# Mutating a nanobody against a CpXC domain-containing protein

The starting design is a 116-residue nanobody (VHH) that sits across strands, loops and helices of its target, a CpXC domain-containing protein from an Armatimonadota bacterium.

Target sequence, possibly one domain of the protein: MSIEREYTLTCSCGRMFHADLYDSVNVTAEPELRASILARNLNVVECPRCHRQAYVDKPFLYHDMERELLLYIYPAACAPQEAGLRAEISRCVRRIPHQAALQRKKIDVVFGMDRLVALLSAQDAGTPRAERN

Starting nanobody: EVQLVESGGGLVQAGGSLGLSCSASGLSIRVYDMGWYRQAPGKQREFVARIGPDGSTDYADTVKGRFTISRDNAKNTVYLQMNSLKPEDTAVYYCSSEGGFMALYWGQGTLVTVSS

Folding the sequences together gives this model.
Amino acid sequence: MSIEREYTLTCSCGRMFHADLYDSVNVTAEPELRASILARNLNVVECPRCHRQAYVDKPFLYHDMERELLLYIYPAACAPQEAGLRAEISRCVRRIPHQAALQRKKIDVVFGMDRLVALLSAQDAGTPRAERN
Amino acid sequence: EVQLVESGGGLVQAGGSLGLSCSASGLSIRVYDMGWYRQAPGKQREFVARIGPDGSTDYADTVKGRFTISRDNAKNTVYLQMNSLKPEDTAVYYCSSEGGFMALYWGQGTLVTVSS
Repeated sequence: MSIEREYTLTCSCGRMFHADLYDSVNVTAEPELRASILARNLNVVECPRCHRQAYVDKPFLYHDMERELLLYIYPAACAPQEAGLRAEISRCVRRIPHQAALQRKKIDVVFGMDRLVALLSAQDAGTPRAERN
Repeated sequence: EVQLVESGGGLVQAGGSLGLSCSASGLSIRVYDMGWYRQAPGKQREFVARIGPDGSTDYADTVKGRFTISRDNAKNTVYLQMNSLKPEDTAVYYCSSEGGFMALYWGQGTLVTVSS
């Protein structure tokens, strides 16, 4: 299951408002969320006062059970911290008991939505379609 | 569960200096933009300074050259060094963690009073 929570956000214009944002996305359980990522709609909000539309650039988890892929999505500006973030993830994963399925997953980090969209697009380009003659 | 706690506020003479701290728990500041804002009595909250996960900084024009934002990810703490303080700097100072143009979490604030 994906995890969605209500956040109280403050826009740069000063307006406070509520929005539901994903902390974790399971694209196997909810395939429409993968399409939302490709469309650049995931975790995008619009301020009710100034109408600014913006991606809320916070960490979230991307889980694809069919591809056995678990991605930690971080803001692009975090890229210089890659080694430290990977070390922290490794420590957290080792603390999860009785998770044999987790040992089969490819666990990786992705910096920014542009990189995530590119990865997902490459997955689609590498998947053969049924062809007609 | 997420808490940002400011400290270091107090009374200081004009021309003086003061250092503020913002300690975080329940989140790792290393992956967020961190910001300082202030609100004077009867006024709207205004931007003071921001520091990104890559160390990039941005300042309001009214504080450039006088204030310095810094971060210590190992201590999970953000700092605001305020020099050459003016009575107009009197305000409650707030720490925030931000995702792009949206602030996600706020501290409770610390009062800074600059006497003339």

Every structure here is a model, and every verdict on binding is a prediction computed from such models, not a measurement. Numbering runs sequentially along each chain rather than following an antibody scheme.

The binder's CDR3 lies along the target's strands and loops, where Gly99, Phe101 and Ala103 pair their backbones with target Asp57, Ser12 and Thr10, respectively. Binder Met102 and Leu104 cover largely hydrophobic surface, and framework Trp106 hydrogen-bonds to target Thr10. Nearby, Arg30, Val31 and Tyr32 of CDR1 and Pro53 of CDR2 meet a target patch that includes Pro59, Tyr74, Cys78, Gln81 and Leu85. This design is the first running best.

## M102L

Swap in M102L and the binder is predicted to end up much weaker. In CDR3, Met102 nestles against target Cys11, Phe17 and Val45, whereas leucine reaches only Cys11. The backbone hydrogen bonds from binder Gly99 and Phe101 also disappear. Leucine is hydrophobic too, but shorter and branched, which suggests that methionine's reach and flexibility help seat the loop.

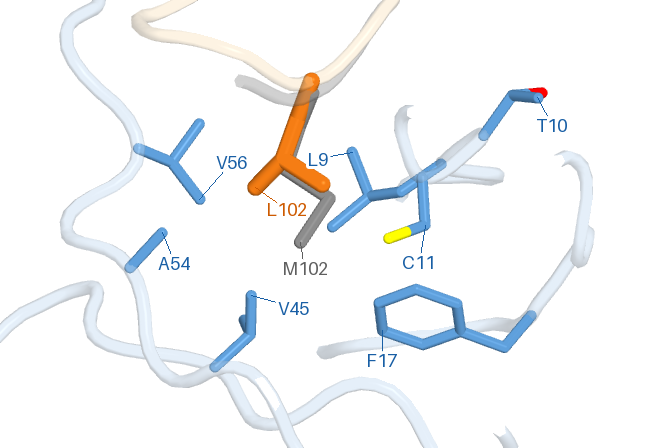
M102L beside target Cys11, Phe17 and Val45, with the old side chain in gray, the new one in orange and target residues in blue. Here and below, any dashes link polar atoms that lie close in one sampled model; the text counts only contacts that most of the models share.

## V31I/G99N/G100N

The V31I/G99N/G100N variant looks, by prediction, like a far worse binder than the running best. Binder Val31 had fitted among target Pro59, Tyr74, Cys78 and Leu85, while Gly99 bonded to target Asp57 and Gly100 grazed it. The variant cannot be placed reliably, so its contacts are unknown. Glycine permits tight turns and close approaches, and replacing two may distort CDR3, but no single mutation can be blamed.

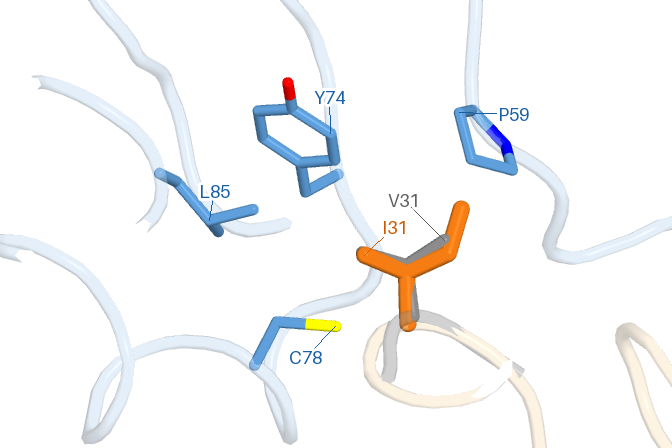
V31I, laid onto the earlier design's pose, with target Pro59, Tyr74, Cys78 and Leu85.

## R30H/Y32F/G99E

Computed against the running best, R30H/Y32F/G99E is strongly negative for binding. Binder Arg30 had a backbone hydrogen bond with target Gln81 and lay against Leu85, and binder Tyr32 rested on target Pro59. No dependable arrangement emerges for the variant. Glutamate at binder position 99 could bring bulk and negative charge up to target Asp57, although the CDR1 mutations may also contribute.

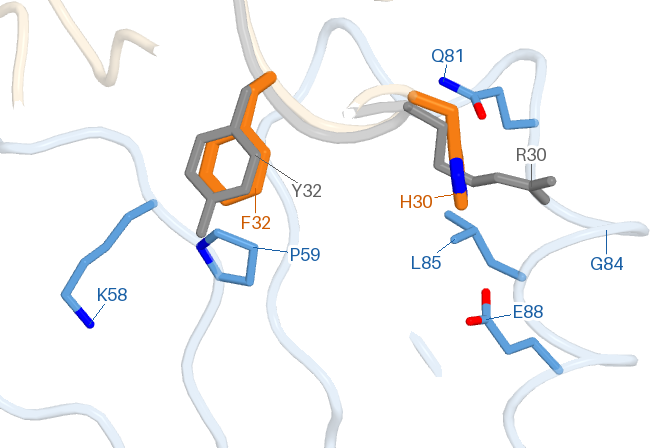
R30H and Y32F, overlaid on the earlier design's pose, near target Pro59, Gln81 and Leu85.

## R30V

For R30V, predicted binding to the target is steady. Valine gives up arginine's backbone hydrogen bond to target Gln81 and its contact with Leu85, and simply leans on Gln81. Arginine therefore seems dispensable in this setting, but a tie leaves the starting design as the running best.

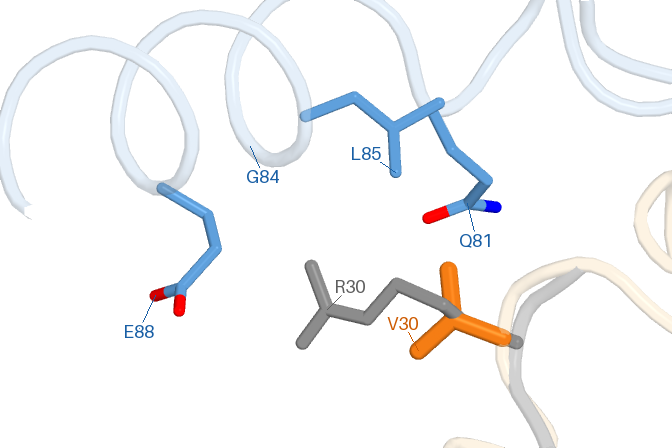
R30V with target Gln81, Gly84, Leu85 and Glu88.

## Y105R

Of the running best and the Y105R variant, the better predicted binder is the running best, by far. Tyr105 in CDR3 only skims target Arg5 and Tyr7, but arginine puts a positive charge close to Arg5. Binder Gly99 and Phe101 lose their backbone bonds, and Leu104 loses touch with target Leu9. Repulsion plausibly shifts the loop, so even a lightly engaged position can be sensitive to charge.

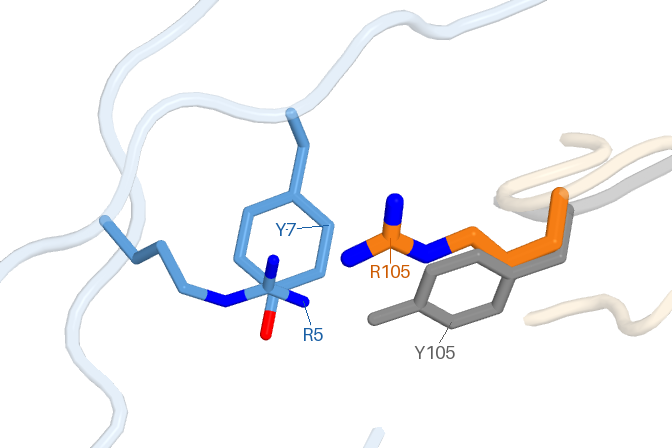
Y105R next to target Arg5 and Tyr7.

## M102Q

A check of M102Q flags predicted affinity as sharply down. Where binder Met102 covered target Cys11, Phe17 and Val45, the variant has no convincing fit to inspect. Glutamine has roughly methionine's length but ends in a polar amide. Together with M102L, this suggests that the patch needs both the shape and the nonpolar character of methionine.

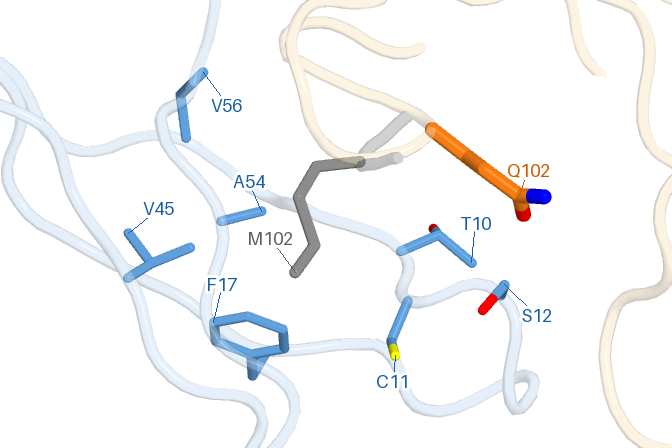
M102Q among target residues including Cys11, Phe17 and Val45.

## R30Y/V31S/A103Q

Put in R30Y/V31S/A103Q and the expected result is a far weaker binder. The original residues engaged the target's Gln81 region, the patch around Pro59 and the Thr10 backbone, respectively; where their replacements sit is uncertain. A polar serine may suit the hydrophobic patch poorly, but its effect cannot be separated from those of the other mutations.

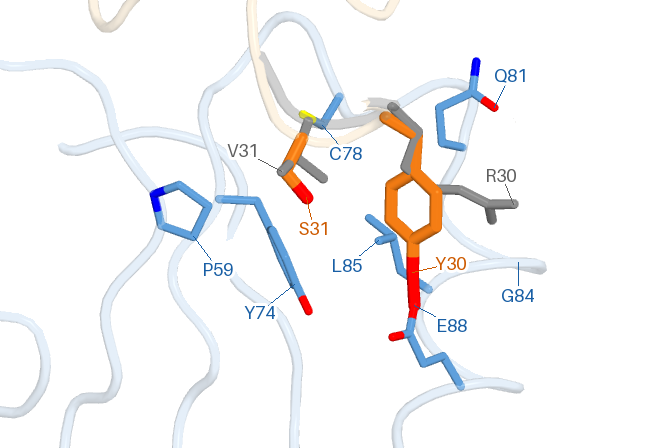
R30Y and V31S with target Pro59, Tyr74, Cys78, Gln81 and Leu85.

## R30T/F101A/A103L

In the model, R30T/F101A/A103L looks like a worse binder than the running best. Binder Thr30 keeps only a glancing contact with target Gln81. Binder Ala101 still touches target Arg52 but lacks the backbone bond to Ser12, while binder Leu103 preserves the one to target Thr10. Binder Leu104 also parts from target Leu9. These scattered losses may add up, and the starting design remains the running best.

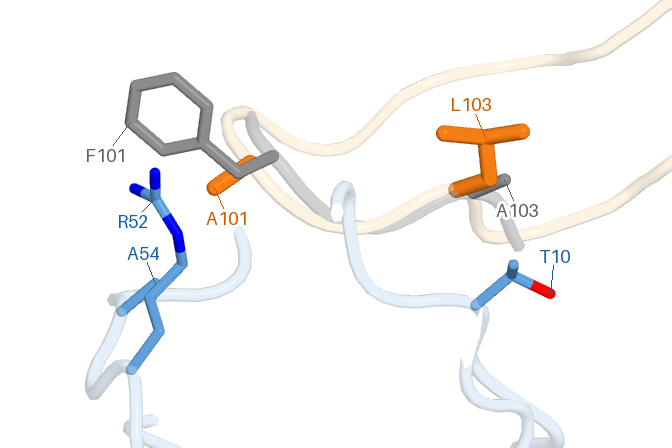
F101A and A103L with target Thr10, Arg52 and Ala54.

## F101D

The computed comparison of F101D with the running best comes out positive for binding. In CDR3, Phe101 lay against target Arg52 and bonded to the Ser12 backbone, whereas aspartate only brushes Thr10, Cys11, Ser12 and Arg52. These sparse contacts do not explain the gain. A reasonable inference is that the carboxylate is attracted to the positive Arg52, since charges interact without close packing. F101D is carried forward in the new running best.

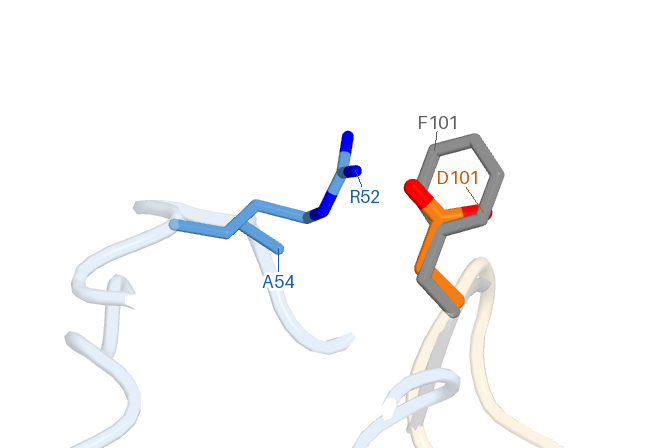
F101D beside target Arg52 and Ala54.

## D54N

With D54N, modelled binding holds level. In CDR2, Asp54 rests against target Ala77, while asparagine touches Pro80 instead. Neither partner is charged, which may be why removing the negative charge matters little. The mutation is not kept.

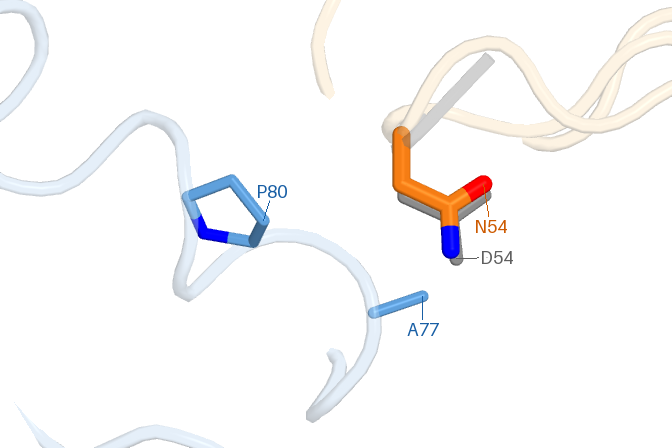
D54N with target Ala77 and Pro80.

## V31A/D54S/A103V

Between the running best and V31A/D54S/A103V, the better predicted binder is the variant. Binder Ala31 retains target Pro59 and Tyr74 but no longer reaches Cys78 or Leu85. Binder Ser54 only grazes target Ala77 and Pro80, and binder Val103 keeps the backbone bond to target Thr10.

The gains appear elsewhere: binder Ser28 hydrogen-bonds to target Glu88, and framework Asn73 to target Gln81. Binder Arg30 loses its backbone bond to Gln81, and in this design it forms a salt bridge with Glu88. Smaller side chains may let the loops settle differently, and valine favors strand-like backbones, but the credit belongs to the set. All three mutations join F101D in the running best.

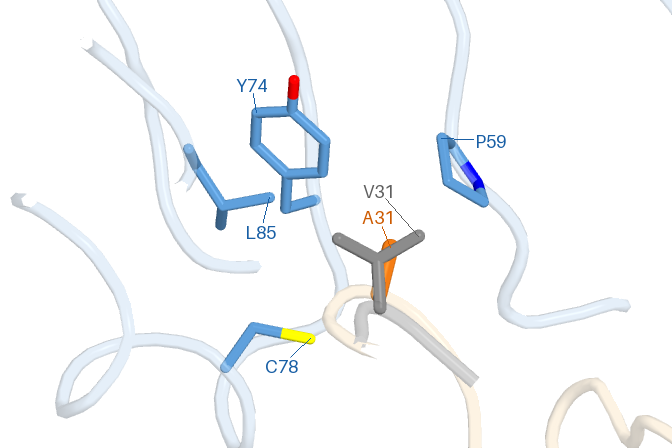
V31A with target Pro59, Tyr74, Cys78 and Leu85.

## S28N

On checking, S28N registers as flat in predicted affinity. In CDR1, serine's hydrogen bond to target Glu88 gives way to faint contacts with Leu85 and Glu88, and binder Arg30 loses its salt bridge. The contacts do not explain why these losses cost so little. Ser28 stays.

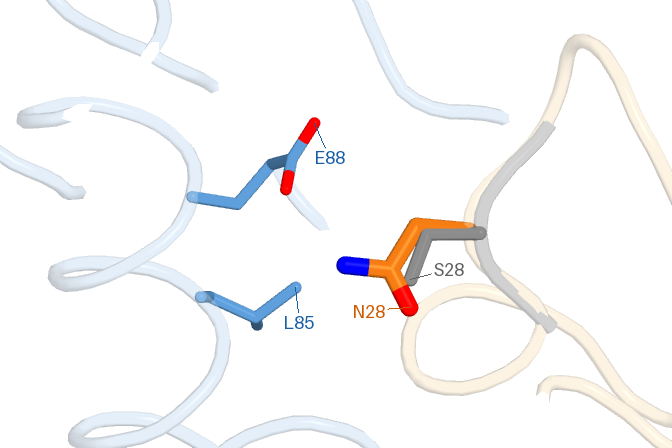
S28N near target Leu85 and Glu88.

## S28I

Swap in S28I and the modelled binder ends up weaker. Isoleucine presses against target Glu88 without serine's hydrogen bond, and the salt bridge from binder Arg30 again disappears. Because S28N loses the same bonds and ties, their loss alone is an unlikely cause. More plausibly, a bulky nonpolar group shields the carboxylate from water and offers no polar partner in return.

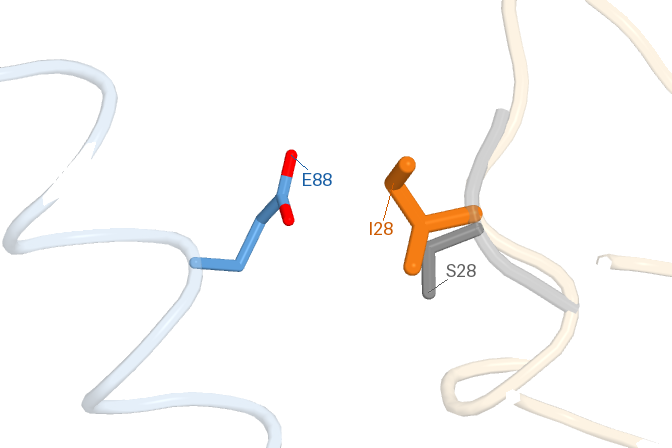
S28I beside target Glu88.

## V103T

The V103T variant looks like neither a better nor a worse predicted binder than the running best. Threonine shares valine's branched shape and keeps the CDR3 backbone bond to target Thr10. Alanine and leucine make that bond too, as befits an interaction between main-chain atoms. The running best retains Val103.

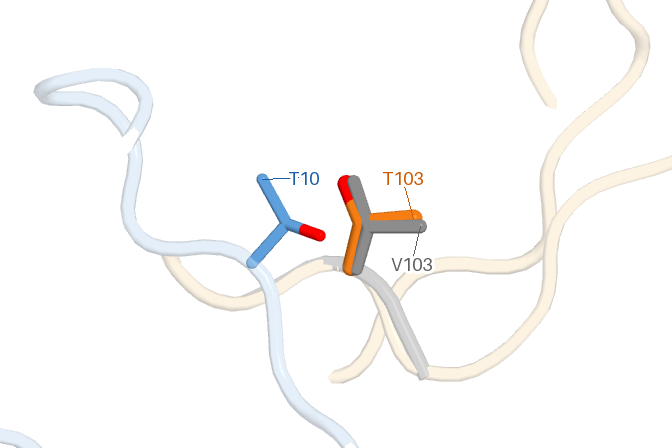
V103T alongside target Thr10.

## R30A/Y32S/G100E

Set against the running best, R30A/Y32S/G100E computes as heavily negative for binding. Binder Arg30 had stretched along target Gln81, Gly84 and Leu85 and paired with Glu88, while binder Tyr32 covered target Pro59. The variant's position cannot be established with confidence. Trimming both side chains probably removes useful surface, and binder Glu100 could repel target Asp57, but these effects are not separated.

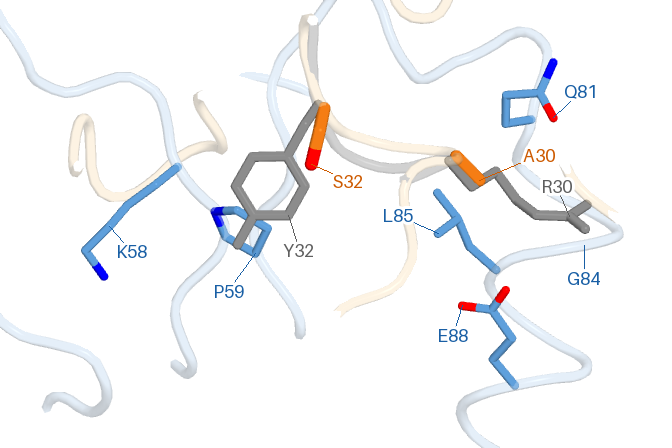
R30A and Y32S, placed on the earlier design's pose, with target Pro59, Gln81, Leu85 and Glu88.

## S28P/R30G/Y32M

For S28P/R30G/Y32M, expected binding is much lower. The mutations replace both CDR1 partners of target Glu88, along with the ring that lay on target Pro59, and no trustworthy complex results. Proline restricts the backbone while glycine loosens it, so the loop's shape may change along with its contacts.

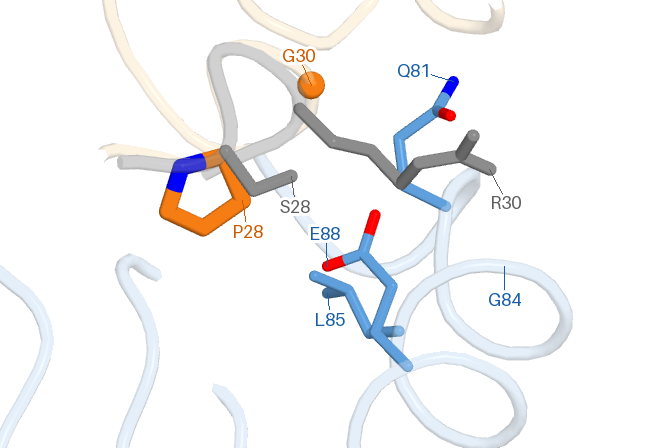
S28P and R30G, superimposed on the earlier design's pose, with target Gln81, Gly84, Leu85 and Glu88.

## G99Y

Of the running best and G99Y, the running best is predicted to bind far better. Gly99 in CDR3 comes close enough to pair backbones with target Asp57, whereas the tyrosine variant finds no reliable placement. The site probably lacks room for a ring or needs a backbone shape that favors glycine. This agrees with the variants containing G99N and G99E, and here the position is tested alone.

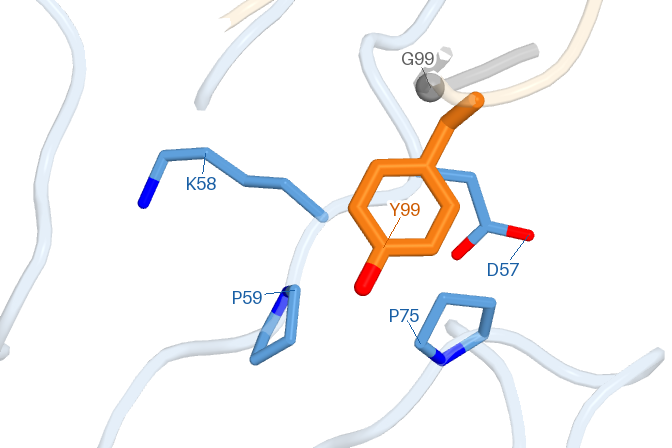
G99Y, laid onto the earlier design's pose, with target Asp57, Lys58, Pro59 and Pro75.

## The final design and what the target favors

The overall best is V31A/D54S/F101D/A103V. It is predicted to bind far better than the starting design, and its interface is modelled with confidence.

Final sequence: EVQLVESGGGLVQAGGSLGLSCSASGLSIRAYDMGWYRQAPGKQREFVARIGPSGSTDYADTVKGRFTISRDNAKNTVYLQMNSLKPEDTAVYYCSSEGGDMVLYWGQGTLVTVSS

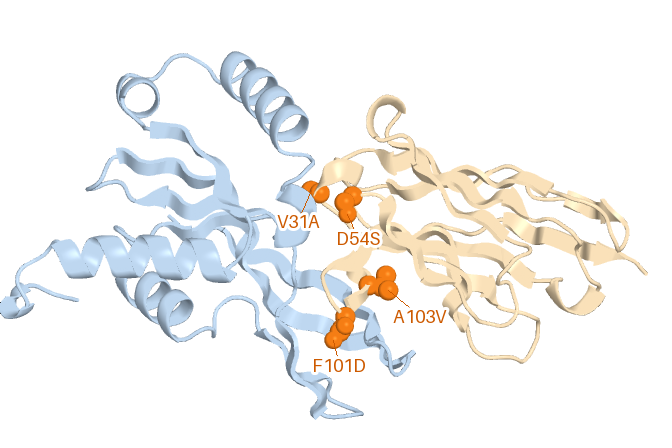
The whole final complex, with the target in pale blue, the binder in pale orange and the side chains that differ from the start as orange spheres.

The predictions favor a CDR3 that pairs its backbone with the target's, through Gly99 at target Asp57 and valine or threonine at binder position 103 opposite target Thr10. They favor flexible, nonpolar Met102 against target Cys11 and Phe17, and acidic Asp101, which forms a salt bridge with target Arg52 in the final model. Binder Leu104, Tyr105 and Trp106 supply hydrophobic and aromatic surface along the target's strands, though only Tyr105 is tested.

In CDR1, the favored combination is a polar residue at 28 near target Glu88, with Ala31 and Tyr32 over target Pro59. Ala31 is supported only in company with Ser54 and Val103, and Tyr32 is never mutated alone. Binder Arg30 pairs with target Glu88, although valine does as well in the starting design.

The predictions argue against adding a side chain at binder position 99, putting leucine or glutamine at 102, placing positive charge at 105 beside target Arg5, setting a bulky hydrophobe at 28, or replacing several CDR1 contact residues at once.